# Redesigning an antibody against a DUF4177 domain

A lysine sits midway along a helix in the DUF4177 domain-containing protein from Desulfobulbales, flanked by a methionine and a glutamate. That helix and the residues around it formed the site for an antibody Fv.

Target sequence: MKIIIGIFQNKEEVTKFHKYRMLDISSLTEVGPFFSKNQALSWMKELHSQIDNSEVAYIPENGDSKLKWYGFTFEE

Starting antibody: VH: EVQLQQSGAELVRPGASVKLSCTASGFILTSFSMHWVKQRPEQGLEWIGRINMSTGFIRYAPKFQDKATITADTSSNTAYLQLSSLTSEDTAVYYCTRVEFLDDELRIYWGQGTTLTVSS VL: DIQMTQTTSSLSASLGDRVTISCRASQDILVLLNWYQQKPDGTVKLLIYYADNLRSGVPSRFSGSGSGTDYSLTISNLEQEDIATYFCQQILSKTETFGGGTKVEIK

Predicted complex (target, then binder):
């Protein structure tokens, strides 16, 4: 079982991503809110370093400074 | 203000083991990890591994997995690096670092370094 | 493992110059890259984290940029105290790796 990790601002990003990767939506776990992209990145880095069978798979290129950040995991 | 104090220089013989220490001092407000880094002039900086001081989770670089053992005493905020079966390739300066995220900032502090010399 | 390459191992520049140091990753590191300064006495400090975030207390003449595999550190107005070796580090993978370093000297 592989843990797929990402960060996001809008739930539409997660919906689009899980379909693209053919992930089981029922395995979704969300974490947050984070007040900045850097806080979310720091959470993601720590989680990734602690789980041997894991992949950092999604970081948005763009961000809206007016929105909060979240993390997600899926099982693959 | 956080400071890292590393143990003093070591001169050891090949085949021996050595245990280096790194103590975080100052006011500590959050969980953090301690990392070890090896530096030789011709090889630059090599990451050895890390320990999460809150959970005890440890990760090693593959190159160091059979050479290094990282441990910690969380009550004294001290991390240790034990190096076994020493050879001349282990002669280096060893740095510890403290890594934390606080006040919306990634903070990485470096110790002063410990010189290890392996000599017959 | 992700290899980090700083192709320039040493450079000389005049006081006041704009200096740019390059770092290339063997694969996309998703802006998870730090820059460090090591002074001649061995003292090491974090300058930039996550590619372009200036660590508090670091002079504003330092800046970072880049994405994907290509990153750079810029010193906009070189000062005597900036004589040092500069290292990049990727922190995306579980095994973190450093670039080979770029030594900056005053001409």
């Amino acid at each position: 079982m592989k843990i797929i990790i990402g960060i996001f601002q809008n739930k539409e990003e997660v919906t689009k991503f899980h379909k693209y990767r053919m992930l089981d939506i029922s395995s979704l776990t969300e974490v947050g809110p984070f007040f900045s992209k850097n806080q979310a990145l720091s959470w993601m880095k720590e989680l990734h370093s602690q789980i041997d069978n894991s992949e950092v798979a999604y970081i948005p290129e763009n961000g809206d400074s007016k929105l909060k950040w979240y993390g997600f995991t899926f099982e693959e | 203000e956080v400071q890292l104090q590393q143990s003093g220089a070591e001169l050891v013989r090949p085949g021996a083991s050595v245990k280096l220490s790194c103590t975080a001092s100052g006011f500590i407000l959050t969980s953090f990890s301690m990392h070890w880094v090896k530096q030789r002039p011709e090889q630059g900086l090599e990451w050895i591994g890390r320990i999460n001081m809150s959970t005890g989770f440890i990760r090693y670089a593959p190159k160091f997995q059979d050479k290094a053992t990282i441990t910690a005493d969380t009550s004294s905020n001290t991390a240790y690096l034990q190096l076994s079966s020493l050879t001349s390739e282990d002669t280096a300066v060893y740095y510890c670092t403290r890594v934390e995220f606080l006040d919306d900032e990634l903070r990485i502090y470096w110790g002063q370094g410990t010189t290890l010399t392996v000599s017959s | 493992d992700i290899q980090m390459t700083q192709t320039t191992s040493s450079l000389s520049a005049s006081l006041g110059d704009r200096v740019t140091i390059s770092c290339r990753a063997s694969q996309d590191i998703l802006v998870l890259l730090n820059w460090y300064q090591q002074k001649p006495d061995g003292t090491v400090k974090l300058l930039i984290y996550y590619a372009d975030n200036l660590r508090s207390g670091v002079p504003s003449r330092f800046s970072g940029s880049g994405s994907g595999t290509d990153y750079s550190l810029t010193i906009s107005n070189l000062e005597q105290e900036d004589i040092a070796t500069y290292f990049c580090q990727q922190i995306l993978s579980k095994t973190e790796t450093f670039g080979g370093g770029t030594k900056v000297e005053i001409k």

All structures and binding changes here came from a computational model, and none was measured. Each round tested replacements on the best design so far, called the template. Numbering runs sequentially along each chain, not by an antibody scheme.

## Round 1: heavy-chain Phe101→Gln/Asp104→Thr

With Phe101→Gln/Asp104→Thr introduced, predicted affinity fell. The phenylalanine had lain against target Asn38, Gln39 and Ser42, whereas glutamine kept only Ser42. Threonine lost the aspartate's hydrogen bond to target Ser36, and light-chain Tyr50 and Asn53 lost their hydrogen bonds too. The starting design remained the template.

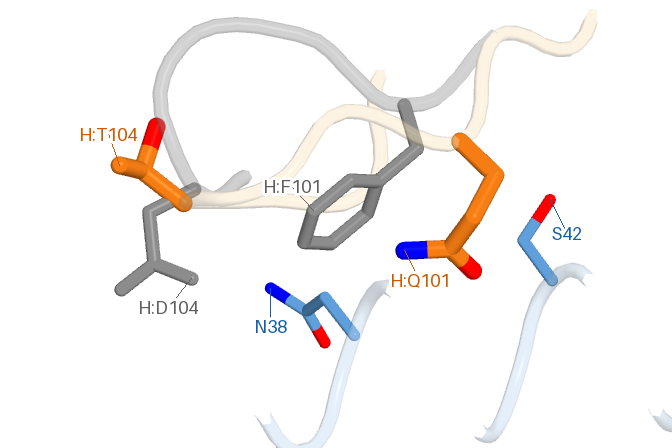
Heavy-chain Phe101→Gln/Asp104→Thr near target Asn38 and Ser42, with the old binder overlaid on the new pose, old side chains gray, new ones orange and target residues blue. These views use one predicted model apiece and draw its polar contacts as dashes; only those that persist from model to model count as bonds in the text.

## Round 2: heavy-chain Phe101→Asn, light-chain Asn53→Thr/Lys94→Ile

Predicted binding after Phe101→Asn/Asn53→Thr/Lys94→Ile was far weaker. Lys94 had hydrogen-bonded to the backbone of target Ile51, Asp52 and Ser54, which an isoleucine side chain cannot do. The ring at 101 and the amide that bonded target Asn38 went too. The model found no reliable pose, leaving the cause unresolved.

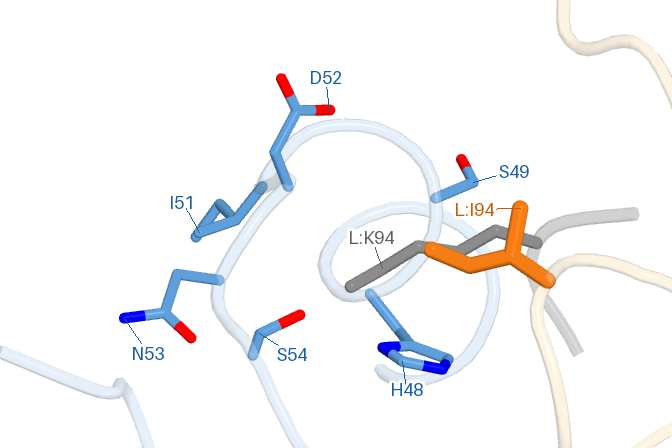
Light-chain Lys94→Ile beside target His48, Ile51, Asp52 and Ser54.

## Round 3: heavy-chain Arg59→Ser, light-chain Lys94→Asn

Put simply, Arg59→Ser/Lys94→Asn left the binder predicted to stick about as tightly as before. Serine gave up the arginine's salt bridge to target Asp52 and its bond to the Ser49 backbone. Asparagine traded the lysine's hydrogen bonds for one to target His48, which may have partly compensated. The template stayed.

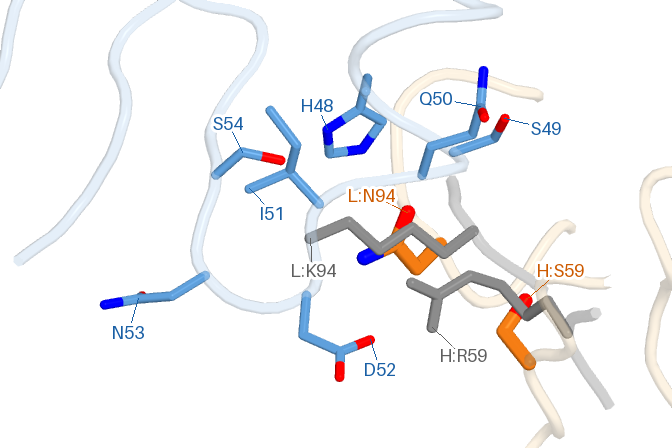
Light-chain Lys94→Asn and heavy-chain Arg59→Ser near target His48, Ser49 and Asp52.

## Round 4: light-chain Leu32→Phe/Tyr50→Arg

Against the template, Leu32→Phe/Tyr50→Arg lowered predicted affinity. Phenylalanine reached beyond target Leu41 to Met44 and Ile59. Arginine still touched Leu41 but lacked the tyrosine's packing against target Asn38 and hydrogen bond to Ser42, losses that perhaps outweighed the wider hydrophobic contact.

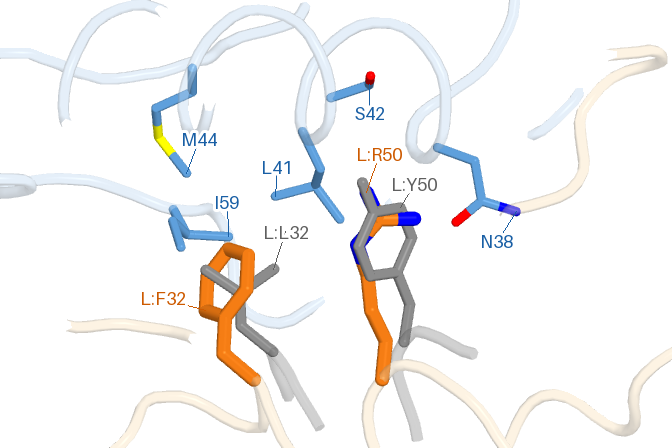
Light-chain Leu32→Phe/Tyr50→Arg with target Asn38, Leu41, Ser42, Met44 and Ile59.

## Round 5: light-chain Tyr49→Ser/Glu96→Leu

The binder with Tyr49→Ser/Glu96→Leu was predicted to underperform the template. Framework Tyr49 had only grazed target Asn38, but Glu96 had formed a salt bridge with Lys45, the central lysine. Neither new residue held a contact, and heavy-chain Arg50 lost its bridge to target Glu46. Unpairing those charges was the likely cost.

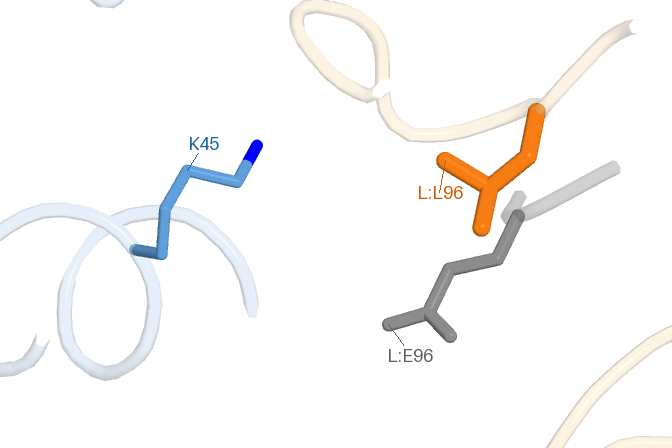
Light-chain Glu96→Leu facing target Lys45.

## Round 6: heavy-chain Phe101→Ile, light-chain Asn53→Gln/Lys94→Leu

With Phe101→Ile/Asn53→Gln/Lys94→Leu in place, modelled affinity dropped. Isoleucine touched only target Ser42, suggesting that hydrophobicity could not substitute for a broad ring. The longer glutamine missed target Asn38, and leucine rested against target His48 without any of the lysine's hydrogen bonds.

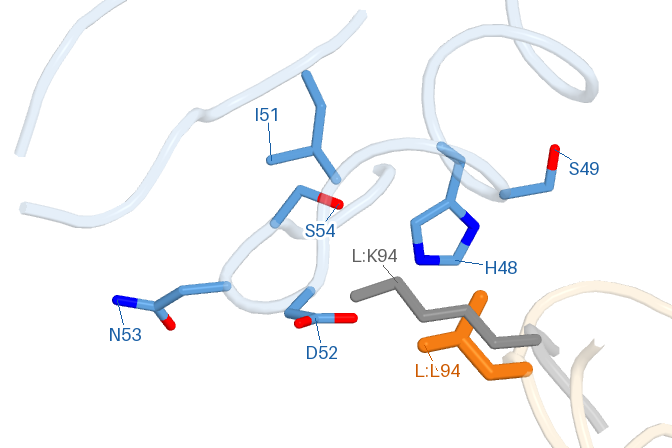
Light-chain Lys94→Leu beside target His48, Ile51, Asp52 and Ser54.

## Round 7: heavy-chain Asn52→Ser, light-chain Leu30→Tyr

Predicted binding after Asn52→Ser/Leu30→Tyr was stronger. Serine dropped the asparagine's hydrogen bond to target Glu46. Tyrosine lay against target Ile59, where leucine had touched both Val56 and Ile59. Those contacts did not explain the gain, but the pair became the new template.

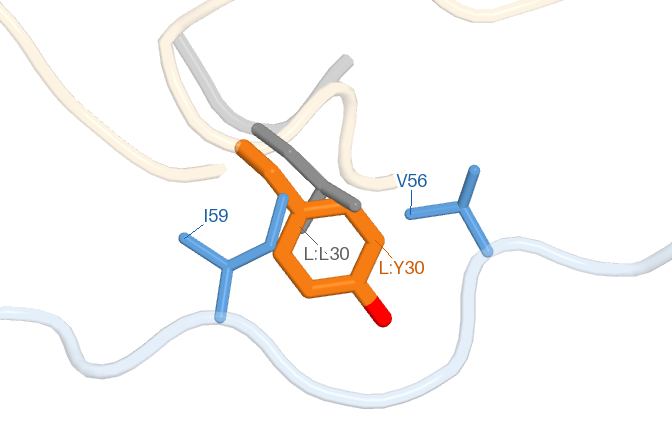
Light-chain Leu30→Tyr beside target Val56 and Ile59.

## Round 8: heavy-chain Thr55→Asp/Asp104→Glu

Thr55→Asp/Asp104→Glu made the binder stick less tightly in the model. Position 55 still just brushed target Gln50, and glutamate preserved the hydrogen bond to target Ser36. The contacts offered no explanation, although an added negative charge near a rather acidic surface may have hurt.

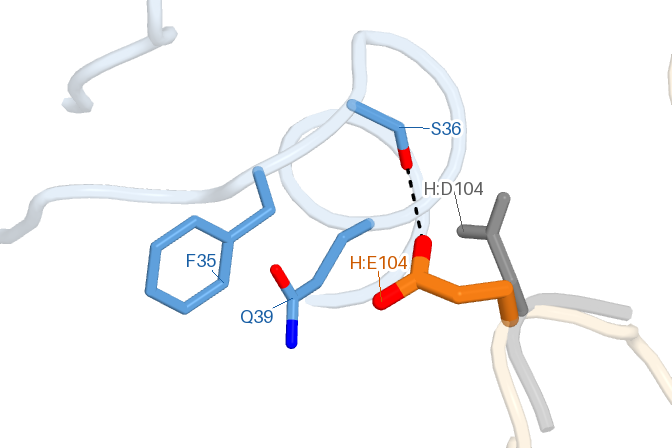
Heavy-chain Asp104→Glu with target Phe35, Ser36 and Gln39.

## Round 9: heavy-chain Phe57→Val, light-chain Leu92→Arg/Ser93→Leu

Relative to the template, Phe57→Val/Leu92→Arg/Ser93→Leu sharply lowered predicted affinity. Arginine gained a salt bridge to target Glu55 and hydrogen bonds with His48 and Val56, while position 93 kept its backbone bond to target Lys45. However, packing was lost at both 92, against Val56, and 57, against target Gln50. New polar contacts apparently could not make up for it.

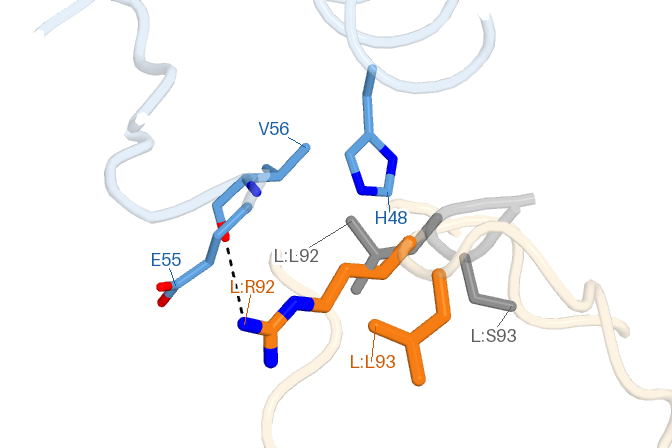
Light-chain Leu92→Arg/Ser93→Leu near target His48, Glu55 and Val56.

## Round 10: light-chain Tyr30→His/Tyr49→Trp

The binder with Tyr30→His/Tyr49→Trp was predicted to outbind the template. Histidine kept a ring against target Ile59, and the larger tryptophan settled against target Asn38, which tyrosine had scarcely reached. That added contact may have helped, though neither replacement was tested alone. Both were carried forward.

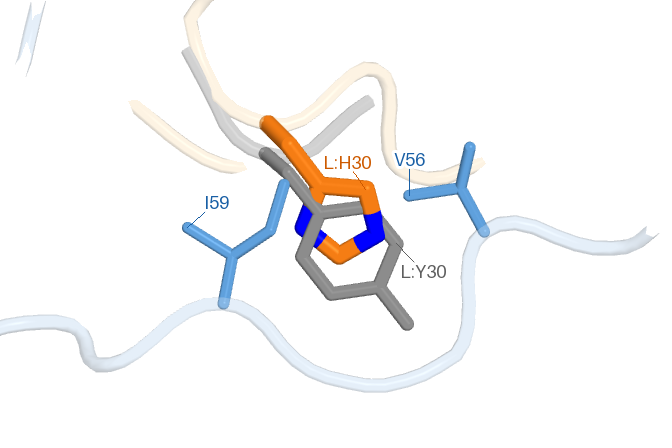
Light-chain Tyr30→His beside target Val56 and Ile59.

## Round 11: heavy-chain Arg59→Trp, light-chain Ile91→Trp/Ser93→Phe

With Arg59→Trp/Ile91→Trp/Ser93→Phe introduced, predicted affinity fell steeply. Arg59 had bonded target Ser49 and Asp52, while Ile91 and Ser93 had sat by target Lys45. No dependable pose emerged. Since serine had been tolerated at 59, crowding by three large rings seemed likelier than the lost salt bridge alone.

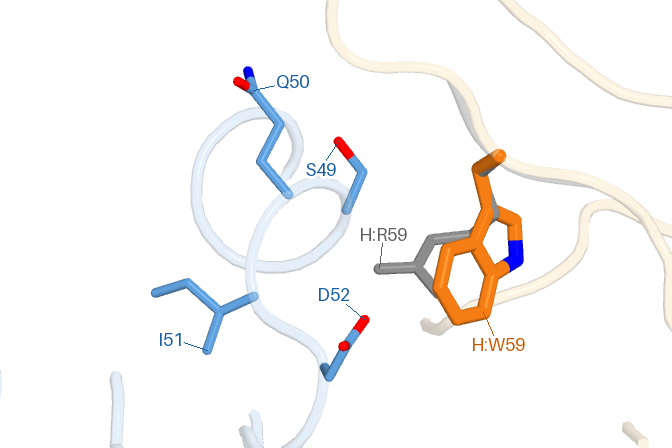
Heavy-chain Arg59→Trp near target Ser49 and Asp52, with the variant overlaid on the earlier pose.

## Round 12: heavy-chain Arg50→Gln, light-chain Tyr50→Leu

Computed binding after Arg50→Gln/Tyr50→Leu was much weaker. Neutral glutamine lost the salt bridge to target Glu46 and the hydrogen bond to Ser49. Leucine still packed against target Asn38 and Leu41 but had no hydroxyl for Ser42. Either loss could have driven the decline.

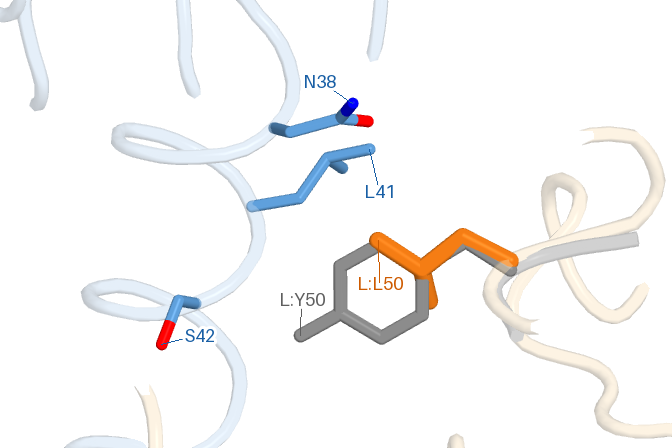
Light-chain Tyr50→Leu with target Asn38, Leu41 and Ser42.

## Round 13: light-chain Leu32→Met/Trp49→Tyr/Leu92→Phe

Put simply, Leu32→Met/Trp49→Tyr/Leu92→Phe made the modelled binder stick more tightly. Flexible methionine extended from target Leu41 to Met44 and Lys45. Phenylalanine kept the packing on target Val56, and its backbone bonded His48. Heavy-chain Thr55 also gained a hydrogen bond to target Gln50. The restored Tyr49 again only grazed target Asn38, so tryptophan's contact appeared dispensable. This became the template.

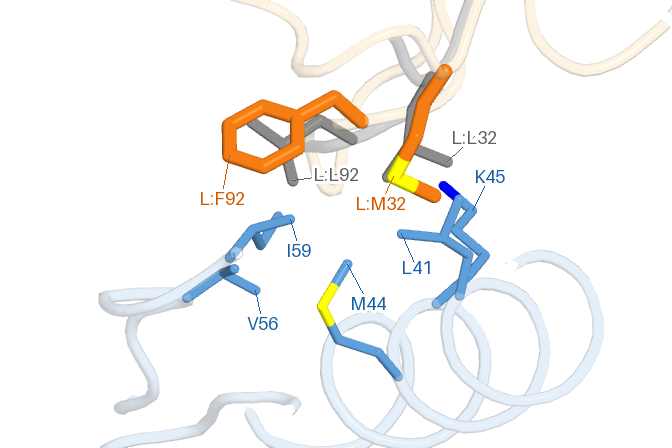
Light-chain Leu32→Met/Leu92→Phe with target Leu41, Met44, Lys45 and Val56.

## Round 14: heavy-chain Phe57→Leu, light-chain Lys94→Ala

With the template as the baseline, Phe57→Leu/Lys94→Ala greatly reduced predicted affinity. Leucine lost the ring's contact with target Gln50. Alanine abandoned the lysine's hydrogen bonds and merely brushed target Arg21 as the pose shifted. Together, the original side chains had probably helped position the antibody.

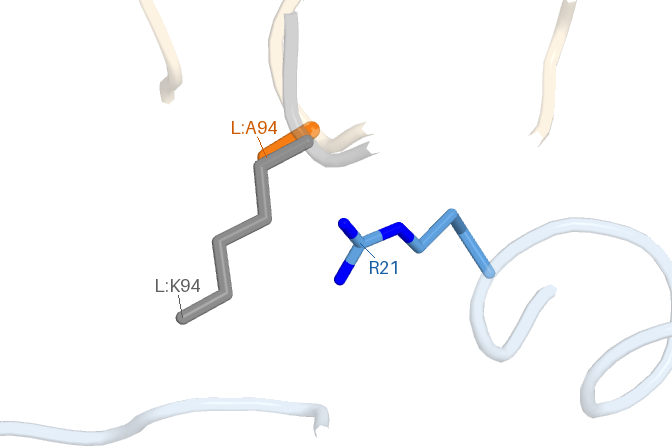
Light-chain Lys94→Ala near target Arg21, with the old binder overlaid on the new pose.

## Round 15: light-chain Tyr50→Met/Ile91→Asn

The binder with Tyr50→Met/Ile91→Asn was predicted to fall far short of the template. Methionine packed against target Asn38 and Leu41 but, like arginine and leucine before it, did not bond Ser42. Position 91 kept its backbone bond to target Lys45, while neighboring light-chain Met32 slipped off Leu41.

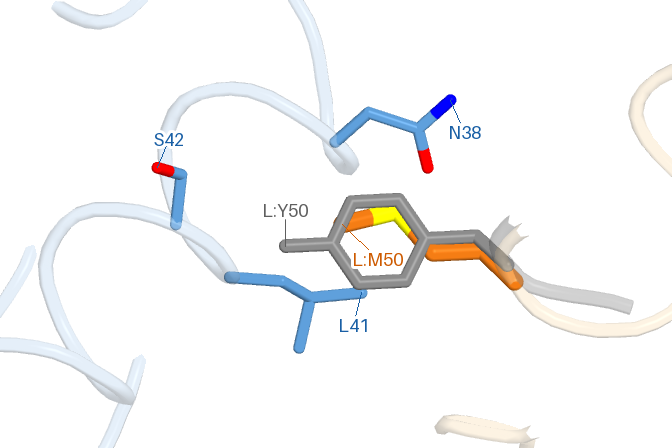
Light-chain Tyr50→Met with target Asn38, Leu41 and Ser42.

## Round 16: light-chain Phe92→His/Lys94→Leu

With Phe92→His/Lys94→Leu introduced, expected affinity dropped sharply. Histidine stayed against target Val56, but the backbone bond to His48 disappeared. Leucine again touched His48 while offering no hydrogen bonds to target Ile51, Asp52 or Ser54, consistent with a need for polarity here.

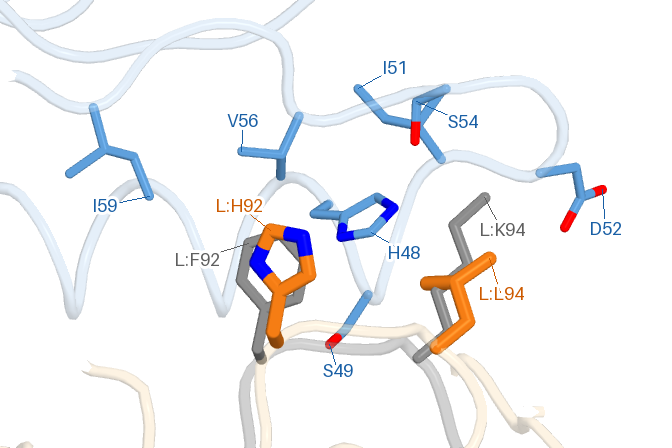
Light-chain Phe92→His/Lys94→Leu near target His48, Asp52, Ser54 and Val56.

## Round 17: heavy-chain Thr55→His/Arg59→Tyr, light-chain Met32→Glu

Predicted binding after Thr55→His/Arg59→Tyr/Met32→Glu was far weaker. The replacements removed the side chains that had bonded target Gln50, Ser49 and Asp52, and put a charge where methionine had met target Leu41 and Met44. That mismatch was a plausible cause, but without a trustworthy pose it remained a guess.

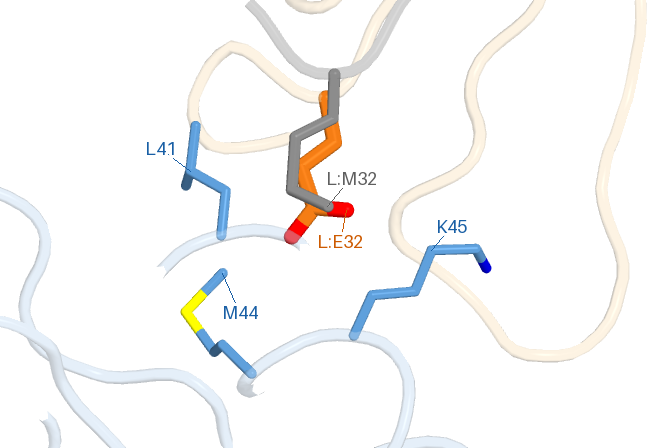
Light-chain Met32→Glu with target Leu41, Met44 and Lys45.

## What this target wants

The best design came from round 13, with a confidently modelled interface and far stronger predicted binding than the start. It carried heavy-chain Asn52→Ser and light-chain Leu30→His/Leu32→Met/Leu92→Phe.

Final antibody: VH: EVQLQQSGAELVRPGASVKLSCTASGFILTSFSMHWVKQRPEQGLEWIGRISMSTGFIRYAPKFQDKATITADTSSNTAYLQLSSLTSEDTAVYYCTRVEFLDDELRIYWGQGTTLTVSS VL: DIQMTQTTSSLSASLGDRVTISCRASQDIHVMLNWYQQKPDGTVKLLIYYADNLRSGVPSRFSGSGSGTDYSLTISNLEQEDIATYFCQQIFSKTETFGGGTKVEIK

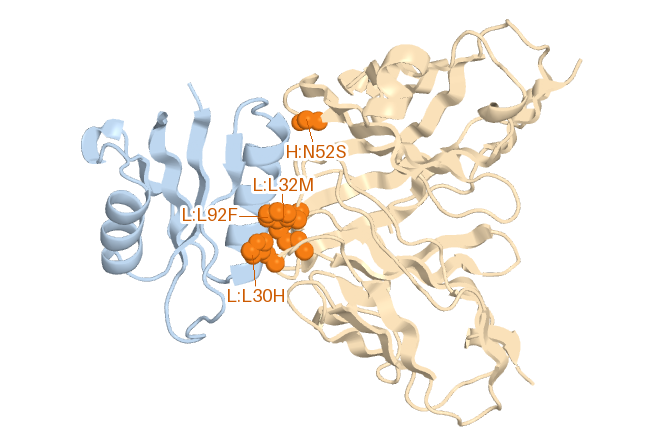
The final complex, with the target pale blue, the binder pale orange and side chains that differ from the start shown as orange spheres.

Because replacements always came in groups, these preferences are inferences. At the center, the predictions favor complementary charges: light-chain Glu96 for target Lys45, and heavy-chain Arg50 for target Glu46. They favor aromatic rings along the helix, with heavy-chain Phe101 over target Asn38, Gln39 and Ser42, heavy-chain Phe57 against Gln50, and light-chain Tyr50 offering its hydroxyl to Ser42. Short polar side chains suit the edge, where heavy-chain Asp104 and light-chain Asn53 bond target Ser36 and Asn38.

For the hydrophobic patch of target Leu41, Met44, Val56 and Ile59, the predictions favor light-chain methionine at 32 and rings at 30 and 92. Beside the target's Ile51–Ser54 stretch, they favor a hydrogen-bond donor at light-chain 94, with lysine retained and asparagine tolerated.

They argue against nonpolar residues at light-chain 94, charges at light-chain 32 or 92, removing the helix-facing rings, and crowding bulky aromatics into heavy-chain 59 and light-chain 91 and 93.